The surface that the binder covers on its target, an archaeal DUF5615 domain-containing protein, is formed by a helical stretch bearing aromatic, aliphatic and lysine side chains, together with neighbouring loop and strand residues. The binder is a nanobody (VHH), and residues are numbered sequentially along each chain, not by an antibody scheme.

Target sequence: MKFIADENVPLKAIEKLREDMDIKSVIEIKKGMRDLEIVKISSEEKAVIITFDKDFGRLATVSKVKPFGVILLRIQPKSIEYIYKYIKWLIKMNINFNGKLIIARENNIREIKIK

Starting nanobody: EVQLVESGGGLVQAGGSLRLSCAASGRNSIIFAMGWFRQAPGKERTFVARIFSGGGNTYYADSVKGRFTISRDNAKNTVYLQMNSLKPEDTAIYYCAALAVDGGGPLDEYWGQGTQVTVSS

Computed backbone of the complex, before any changes:
Amino acid sequence: MKFIADENVPLKAIEKLREDMDIKSVIEIKKGMRDLEIVKISSEEKAVIITFDKDFGRLATVSKVKPFGVILLRIQPKSIEYIYKYIKWLIKMNINFNGKLIIARENNIREIKIK
Amino acid sequence: EVQLVESGGGLVQAGGSLRLSCAASGRNSIIFAMGWFRQAPGKERTFVARIFSGGGNTYYADSVKGRFTISRDNAKNTVYLQMNSLKPEDTAIYYCAALAVDGGGPLDEYWGQGTQVTVSS
Repeated sequence: MKFIADENVPLKAIEKLREDMDIKSVIEIKKGMRDLEIVKISSEEKAVIITFDKDFGRLATVSKVKPFGVILLRIQPKSIEYIYKYIKWLIKMNINFNGKLIIARENNIREIKIK
Repeated sequence: EVQLVESGGGLVQAGGSLRLSCAASGRNSIIFAMGWFRQAPGKERTFVARIFSGGGNTYYADSVKGRFTISRDNAKNTVYLQMNSLKPEDTAIYYCAALAVDGGGPLDEYWGQGTQVTVSS
């Protein structure tokens, strides 16, 4: 499973997550990448988007090009360690991210079909 | 400190059932999710089941779907794993785990000491 993280996910958290998952930050591809470009990469490479930006929730539902999947983090971004531990914990679950918007909070997950 | 105490393990014949319990305690702790992992001899610890404290979402490993049911008593901070139709491959040490913040500290995983489940053929 491939993942692509938006700019608002700290690069240092992404670096720690690479030990456990196939993940890249958009910063490593192109600085200043626009949201629709990220959606296109997600669709073409079958990569799940990880982001704090709630506008990706809207884009996942209204865009003509659908992302492969979206994890919208609604957690407190207290520290780099907090963020990567939460994501690492989340991906260990048997969640099918394909074709879904996952609204992820510390104490609750909401799954919305986007296909 | 978040402390997790498992109970309910034991020896059971294939096709039988067991119910595991895990009680969580800790002053000034916020527990977001609890679950079960298991470790067979000589193997890595693997995910079994998880339940979130809000909304009650549950998730299962494919190998236990339809046979195991996780549930939670929020008032007691206790999770249960009802294990039905047990198979010899379910033999493992079962560990309770929690995703929590302890005393305003960082988010972390907390683990119990484990309870042995042995399924004989």

In the starting complex, the nanobody's Ala33, Arg50, Phe52, Leu99 and Glu109 surround Trp89 of the target helix. CDR2 runs alongside target residues Asn107 to Glu111, while the framework meets the target's Met93 and Asn94. Structures and effects on binding are alike computed, not measured. Each variant is made from, and compared with, the best design so far.

## Variant 1: Ala33→Val

If the nanobody is edited by Ala33→Val, it is predicted to bind the target less strongly. Ala33, in CDR1, rests against the target's Trp89, and with valine the complex cannot be modelled reliably. A plausible inference is that a branched side chain has no room beside the indole ring. Alanine is retained.

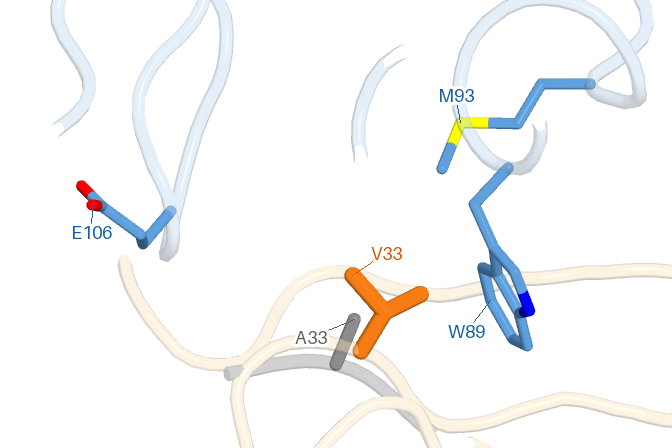
Ala33→Val, with the old side chain in gray, the new in orange, and the target's Trp89, Met93 and Glu106 in blue. Here and below, any dashes link polar atoms that lie close in one sampled model; only those that persist from model to model count as bonds in the text.

## Variant 2: Leu99→Gln

Leu99→Gln gives a worse predicted binder. This CDR3 leucine lies against the target's Tyr86 and Trp89, whose rings suit a nonpolar partner. The variant yields no dependable structure, but burying a polar amide there would probably be costly. The substitution is dropped.

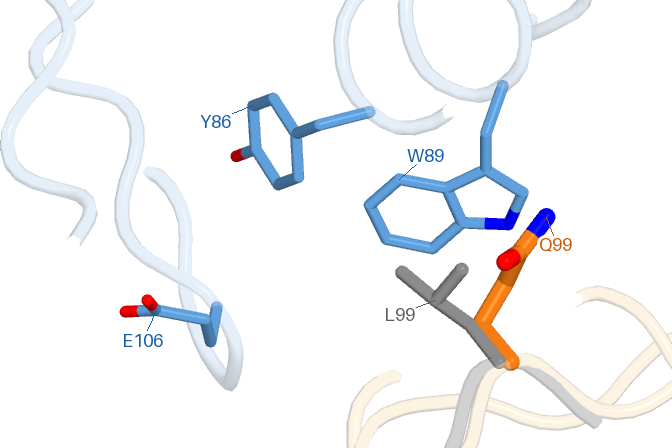
Leu99→Gln, with the target's Tyr86, Trp89 and Glu106.

## Variant 3: Asn57→Trp

Compared with the best design so far, the Asn57→Trp variant is predicted to bind far worse. Asn57, in CDR2, hydrogen-bonds to the backbone of the target's Ile109. A bulky indole is unlikely to reproduce that geometry, although the variant's model is too uncertain to show this. Asparagine stays.

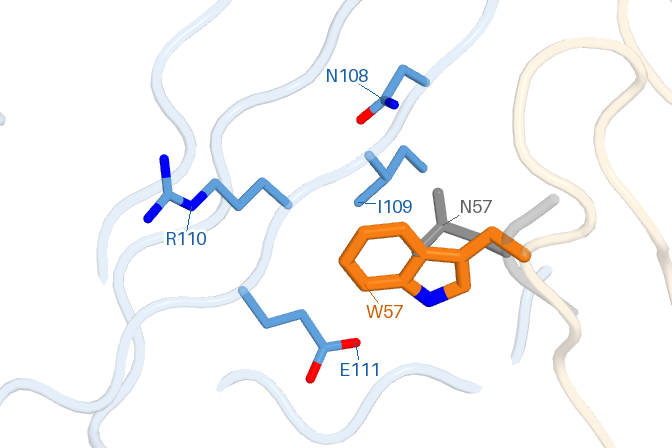
Asn57→Trp, with target residues Asn108 to Glu111.

## Variant 4: Ala33→Gly

With Ala33→Gly, the nanobody is expected to bind more strongly. Without its methyl group, residue 33 only grazes the target's Trp89. Elsewhere, the backbone of the nanobody's Leu107 gains a hydrogen bond to the target's Lys85, while its Phe32 loses contact with the target's Asn107. Read alongside the valine result, this suggests that less bulk at position 33 lets the helix settle more favorably. Gly33 is carried forward.

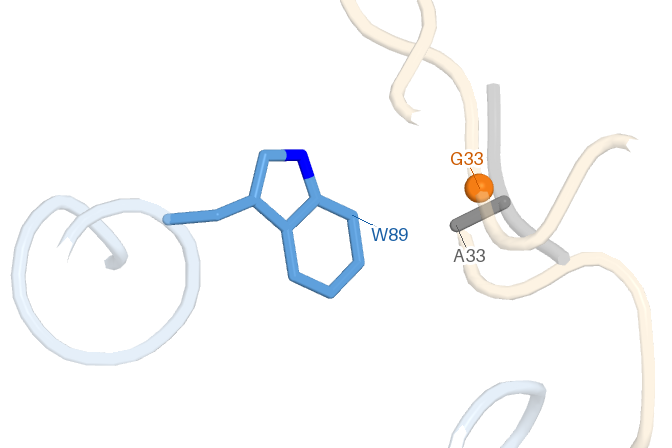
Ala33→Gly beside the target's Trp89.

## Variant 5: Leu99→Ile

Leu99→Ile makes a worse binder in the prediction and is not kept. Both isomers contact the target's Trp89, so the contacts do not explain the difference. Since glutamine also fared poorly, the position may depend on leucine's shape as well as its nonpolar character.

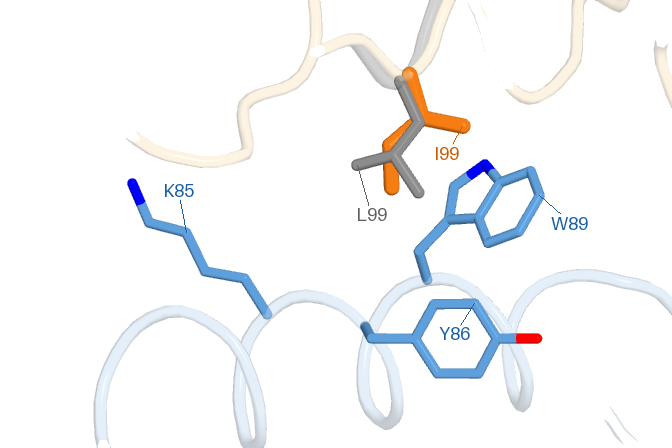
Leu99→Ile, with the target's Lys85, Tyr86 and Trp89.

## Variant 6: Gly54→Arg

When the Gly54→Arg variant is set against the best design so far, its computed binding is about equivalent. The main chain of this CDR2 residue hydrogen-bonds to that of the target's Asn107 in both designs. Arginine also leans on Asn107, to no evident benefit, which suggests that the backbone interaction matters more here. Glycine remains.

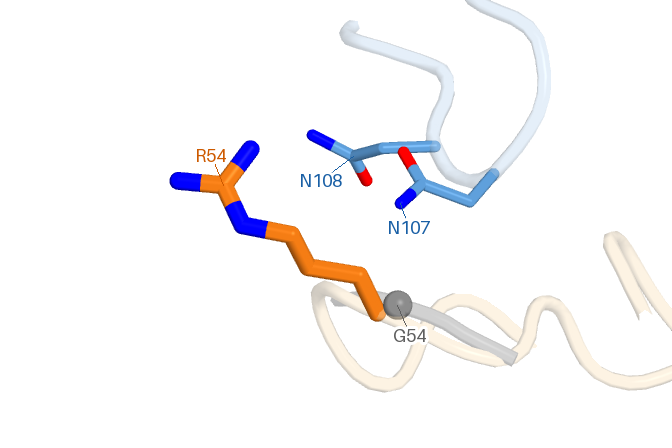
Gly54→Arg, with the target's Asn107 and Asn108.

## Variant 7: Asn57→Phe

If Asn57→Phe is introduced, binding is predicted to weaken. In the best design so far, Asn57 both nestles against the target's Ile109 and bonds to its backbone. Phenylalanine has no polar group to supply that bond, a likely reason for the loss, though no trustworthy model of the complex emerges. The variant is set aside.

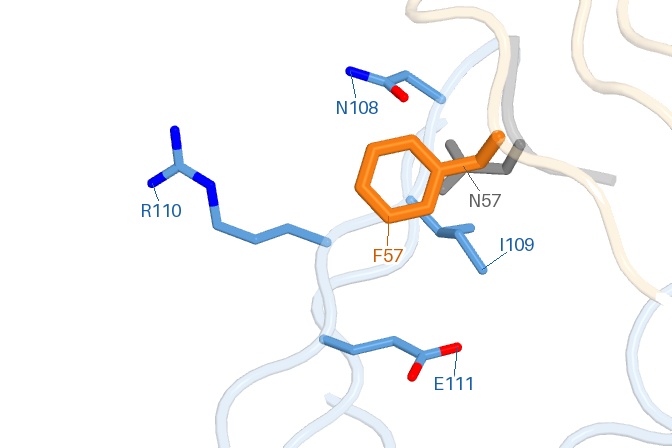
Asn57→Phe, with target residues Asn108 to Glu111.

## Variant 8: Asn57→Tyr

Asn57→Tyr yields a poorer predicted binder, whose placement on the target is uncertain. Tyrosine can form hydrogen bonds, but its hydroxyl lies much farther from the main chain than the asparagine amide, presumably out of position for the backbone of the target's Ile109. Asn57 is again retained.

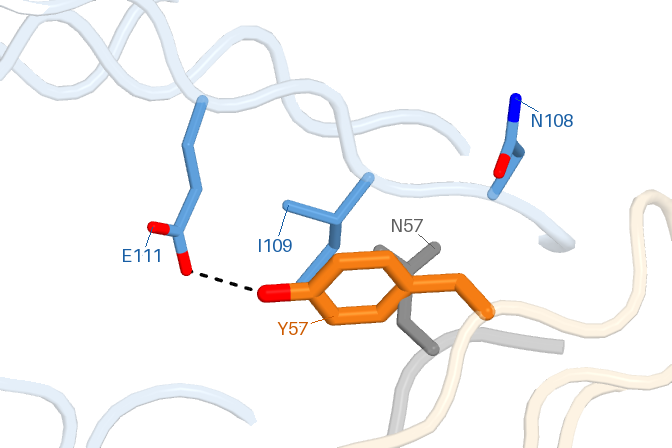
Asn57→Tyr, with the target's Asn108, Ile109 and Glu111.

## Variant 9: Asp102→Ser and Pro106→Val

The variant combining Asp102→Ser and Pro106→Val, both in CDR3, is predicted to bind better than the best design so far. Neither original residue touches the target consistently, nor does Ser102, and Val106 merely brushes the target's Lys85. These contacts hardly account for the gain. Removing a charge and a proline might alter the loop's preferred shape, but neither substitution can be credited alone. Both are carried forward.

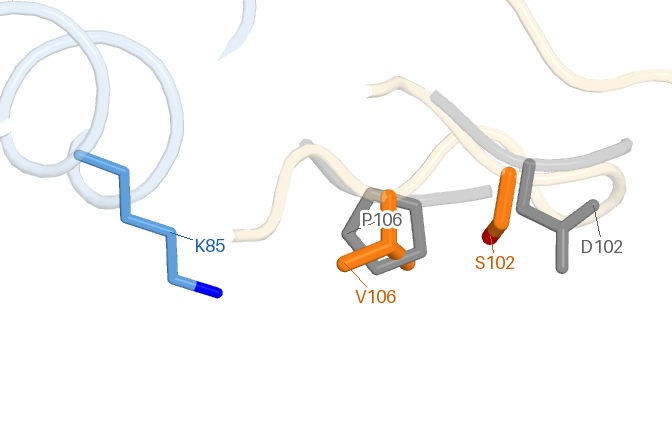
Asp102→Ser and Pro106→Val, with the target's Lys85.

## Variant 10: Leu99→Ile

If Leu99→Ile is made in this altered CDR3, the nanobody is expected to bind far less strongly. Isoleucine still meets the target's Trp89, but the nanobody's Arg50 loses its hydrogen bond to the Trp89 backbone, and its Phe52 and Tyr59 lose contact with the target's Met93. Branching next to the main chain may shift how the nanobody sits on the helix, disturbing CDR2 from a distance. Leucine stays.

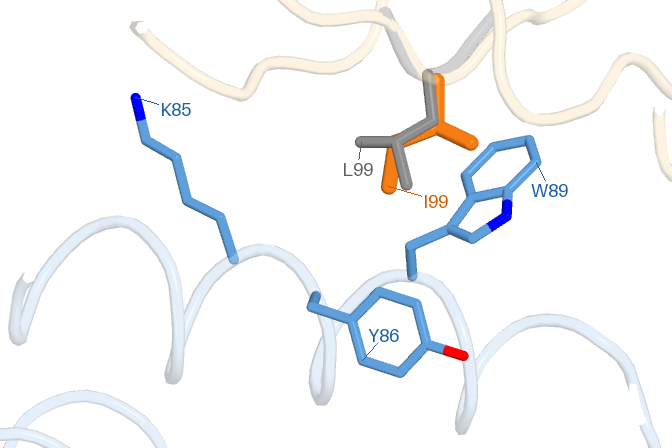
Leu99→Ile beside the target's Lys85, Tyr86 and Trp89.

## Variant 11: Asn57→Gly

Asn57→Gly produces a worse binder as modelled and is discarded. Glycine gives up both the hydrogen bond and the packing with the target's Ile109. The nanobody's Arg50 also parts from the target's Trp89, and its Phe52 from Met93. New contacts, from nanobody Phe37 to target Lys92 and Met93 and from nanobody Leu99 to target Tyr86, do not compensate. Because glycine and the aromatics all do worse, the likely common cause is loss of asparagine's specific interaction, and not bulk alone.

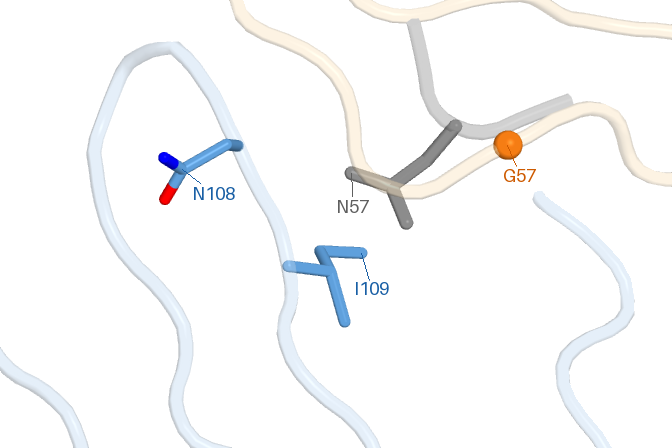
Asn57→Gly, with the target's Asn108 and Ile109.

## Variant 12: Arg50→Gly

Assessed against the best design so far, the Arg50→Gly variant has far better predicted binding. Arg50, in CDR2, lies across the target's Trp89 and Met93 and bonds to the Trp89 backbone, whereas glycine scarcely reaches Met93. In exchange, the framework residues Phe37 and Phe47 gain contact with the target's Lys92, and the nanobody's Leu99 with the target's Tyr86, although its Tyr59 leaves the target's Ile109.

The long, charged arginine may have held the helix away from the framework, at a cost greater than its hydrogen bond repaid. A residue can thus look well connected and still be worth removing. Gly50 is carried forward.

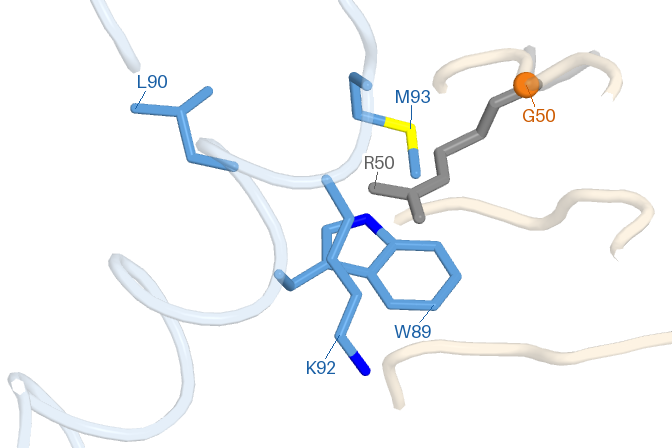
Arg50→Gly, with the target's Trp89, Leu90, Lys92 and Met93.

## Variant 13: Asp108→Ser

Edited by Asp108→Ser, the nanobody is predicted to bind about as strongly as before. This CDR3 aspartate forms a salt bridge with the target's Lys85, which serine only skims. The ion pair may contribute little overall, as is common where water competes for both charges. Aspartate is kept.

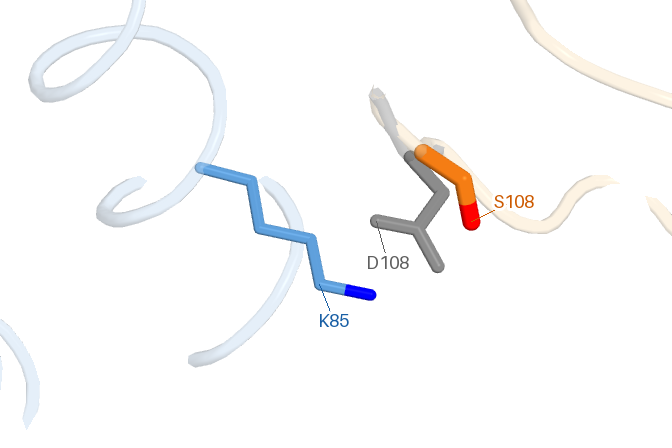
Asp108→Ser beside the target's Lys85.

## Variant 14: Ser29→Phe and Gly104→Tyr

Ser29→Phe in CDR1 with Gly104→Tyr in CDR3 brings no appreciable change in computed binding. Neither position makes lasting contact with the target before or after, so the added rings apparently find no partner. Neither substitution is adopted.

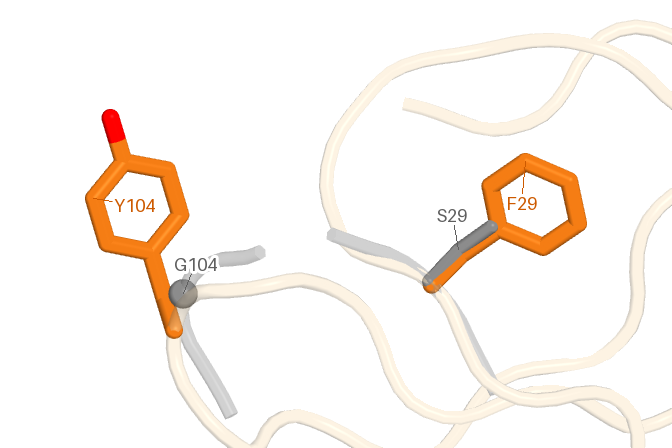
Ser29→Phe and Gly104→Tyr, with no target residue near enough to be drawn.

## Variant 15: Phe32→Leu

The Phe32→Leu variant is roughly level with the best design so far in predicted binding. In CDR1, phenylalanine contacts the target's Glu106, and leucine contacts both Glu106 and Asn107, while the nanobody's Leu99 loses the target's Tyr86. An aromatic ring seems unnecessary here, but with no gain Phe32 remains.

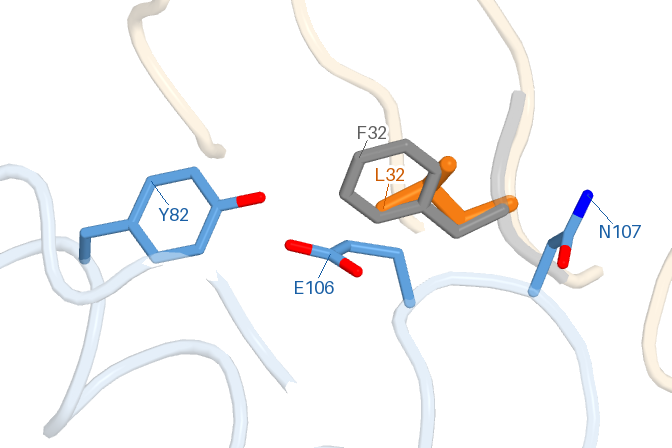
Phe32→Leu, with the target's Tyr82, Glu106 and Asn107.

## Variant 16: Gly35→Met

If the nanobody takes Gly35→Met, it is expected to bind about as well as before. This CDR1 glycine makes only marginal contact with the target's Trp89, whereas methionine lies against Trp89, Lys92 and Met93. The nanobody's Tyr59 also gains packing with the target's Ile109 and Glu111. The contacts do not explain the lack of benefit, though ordering a flexible side chain may offset them. Glycine is retained.

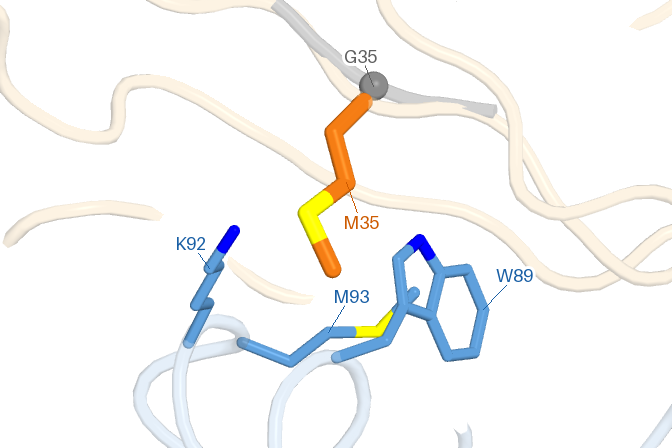
Gly35→Met, with the target's Trp89, Lys92 and Met93.

## The resulting design

The best design overall carries Ala33→Gly, Arg50→Gly, Asp102→Ser and Pro106→Val. It is predicted to bind far better than the starting nanobody, and its interface is modelled with confidence.

Final nanobody: EVQLVESGGGLVQAGGSLRLSCAASGRNSIIFGMGWFRQAPGKERTFVAGIFSGGGNTYYADSVKGRFTISRDNAKNTVYLQMNSLKPEDTAIYYCAALAVSGGGVLDEYWGQGTQVTVSS

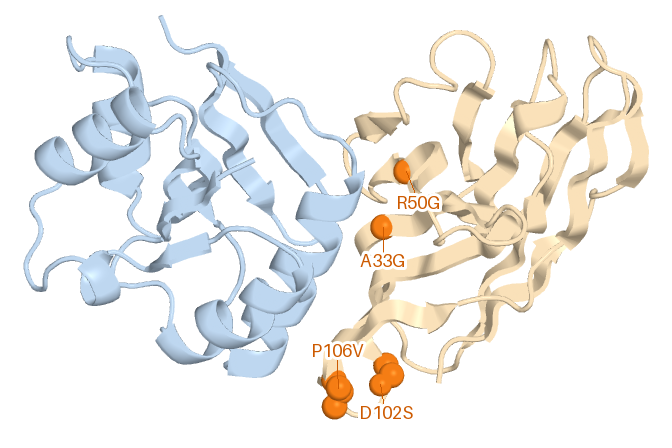
The final complex, with the target in pale blue, the nanobody in pale orange, and side chains that differ from the start as orange spheres.

The predictions favor a binder that leaves room for the target's Trp89 and Met93 and lines the helix with nonpolar side chains. On this nanobody, that means glycine at positions 33 and 50, aromatics at 37, 47, 52 and 59, and leucine at 99 and 107, although of these lining residues only Leu99 was varied. Against the target's Ile109, asparagine at binder position 57 is preferred to every alternative tried.

Polar contacts complete the modelled interface: the nanobody's Gly54 bonds to the target's Asn107, its Tyr59 to Glu111, and its Tyr60 and Asp62 to Asn94, while its Glu109 pairs with Lys92. Binder positions 32, 35, 54 and 108 tolerate the replacements tried without benefiting from them. The predictions argue against added bulk at position 33, arginine at 50, glutamine or isoleucine at 99, and an aromatic residue or glycine at 57.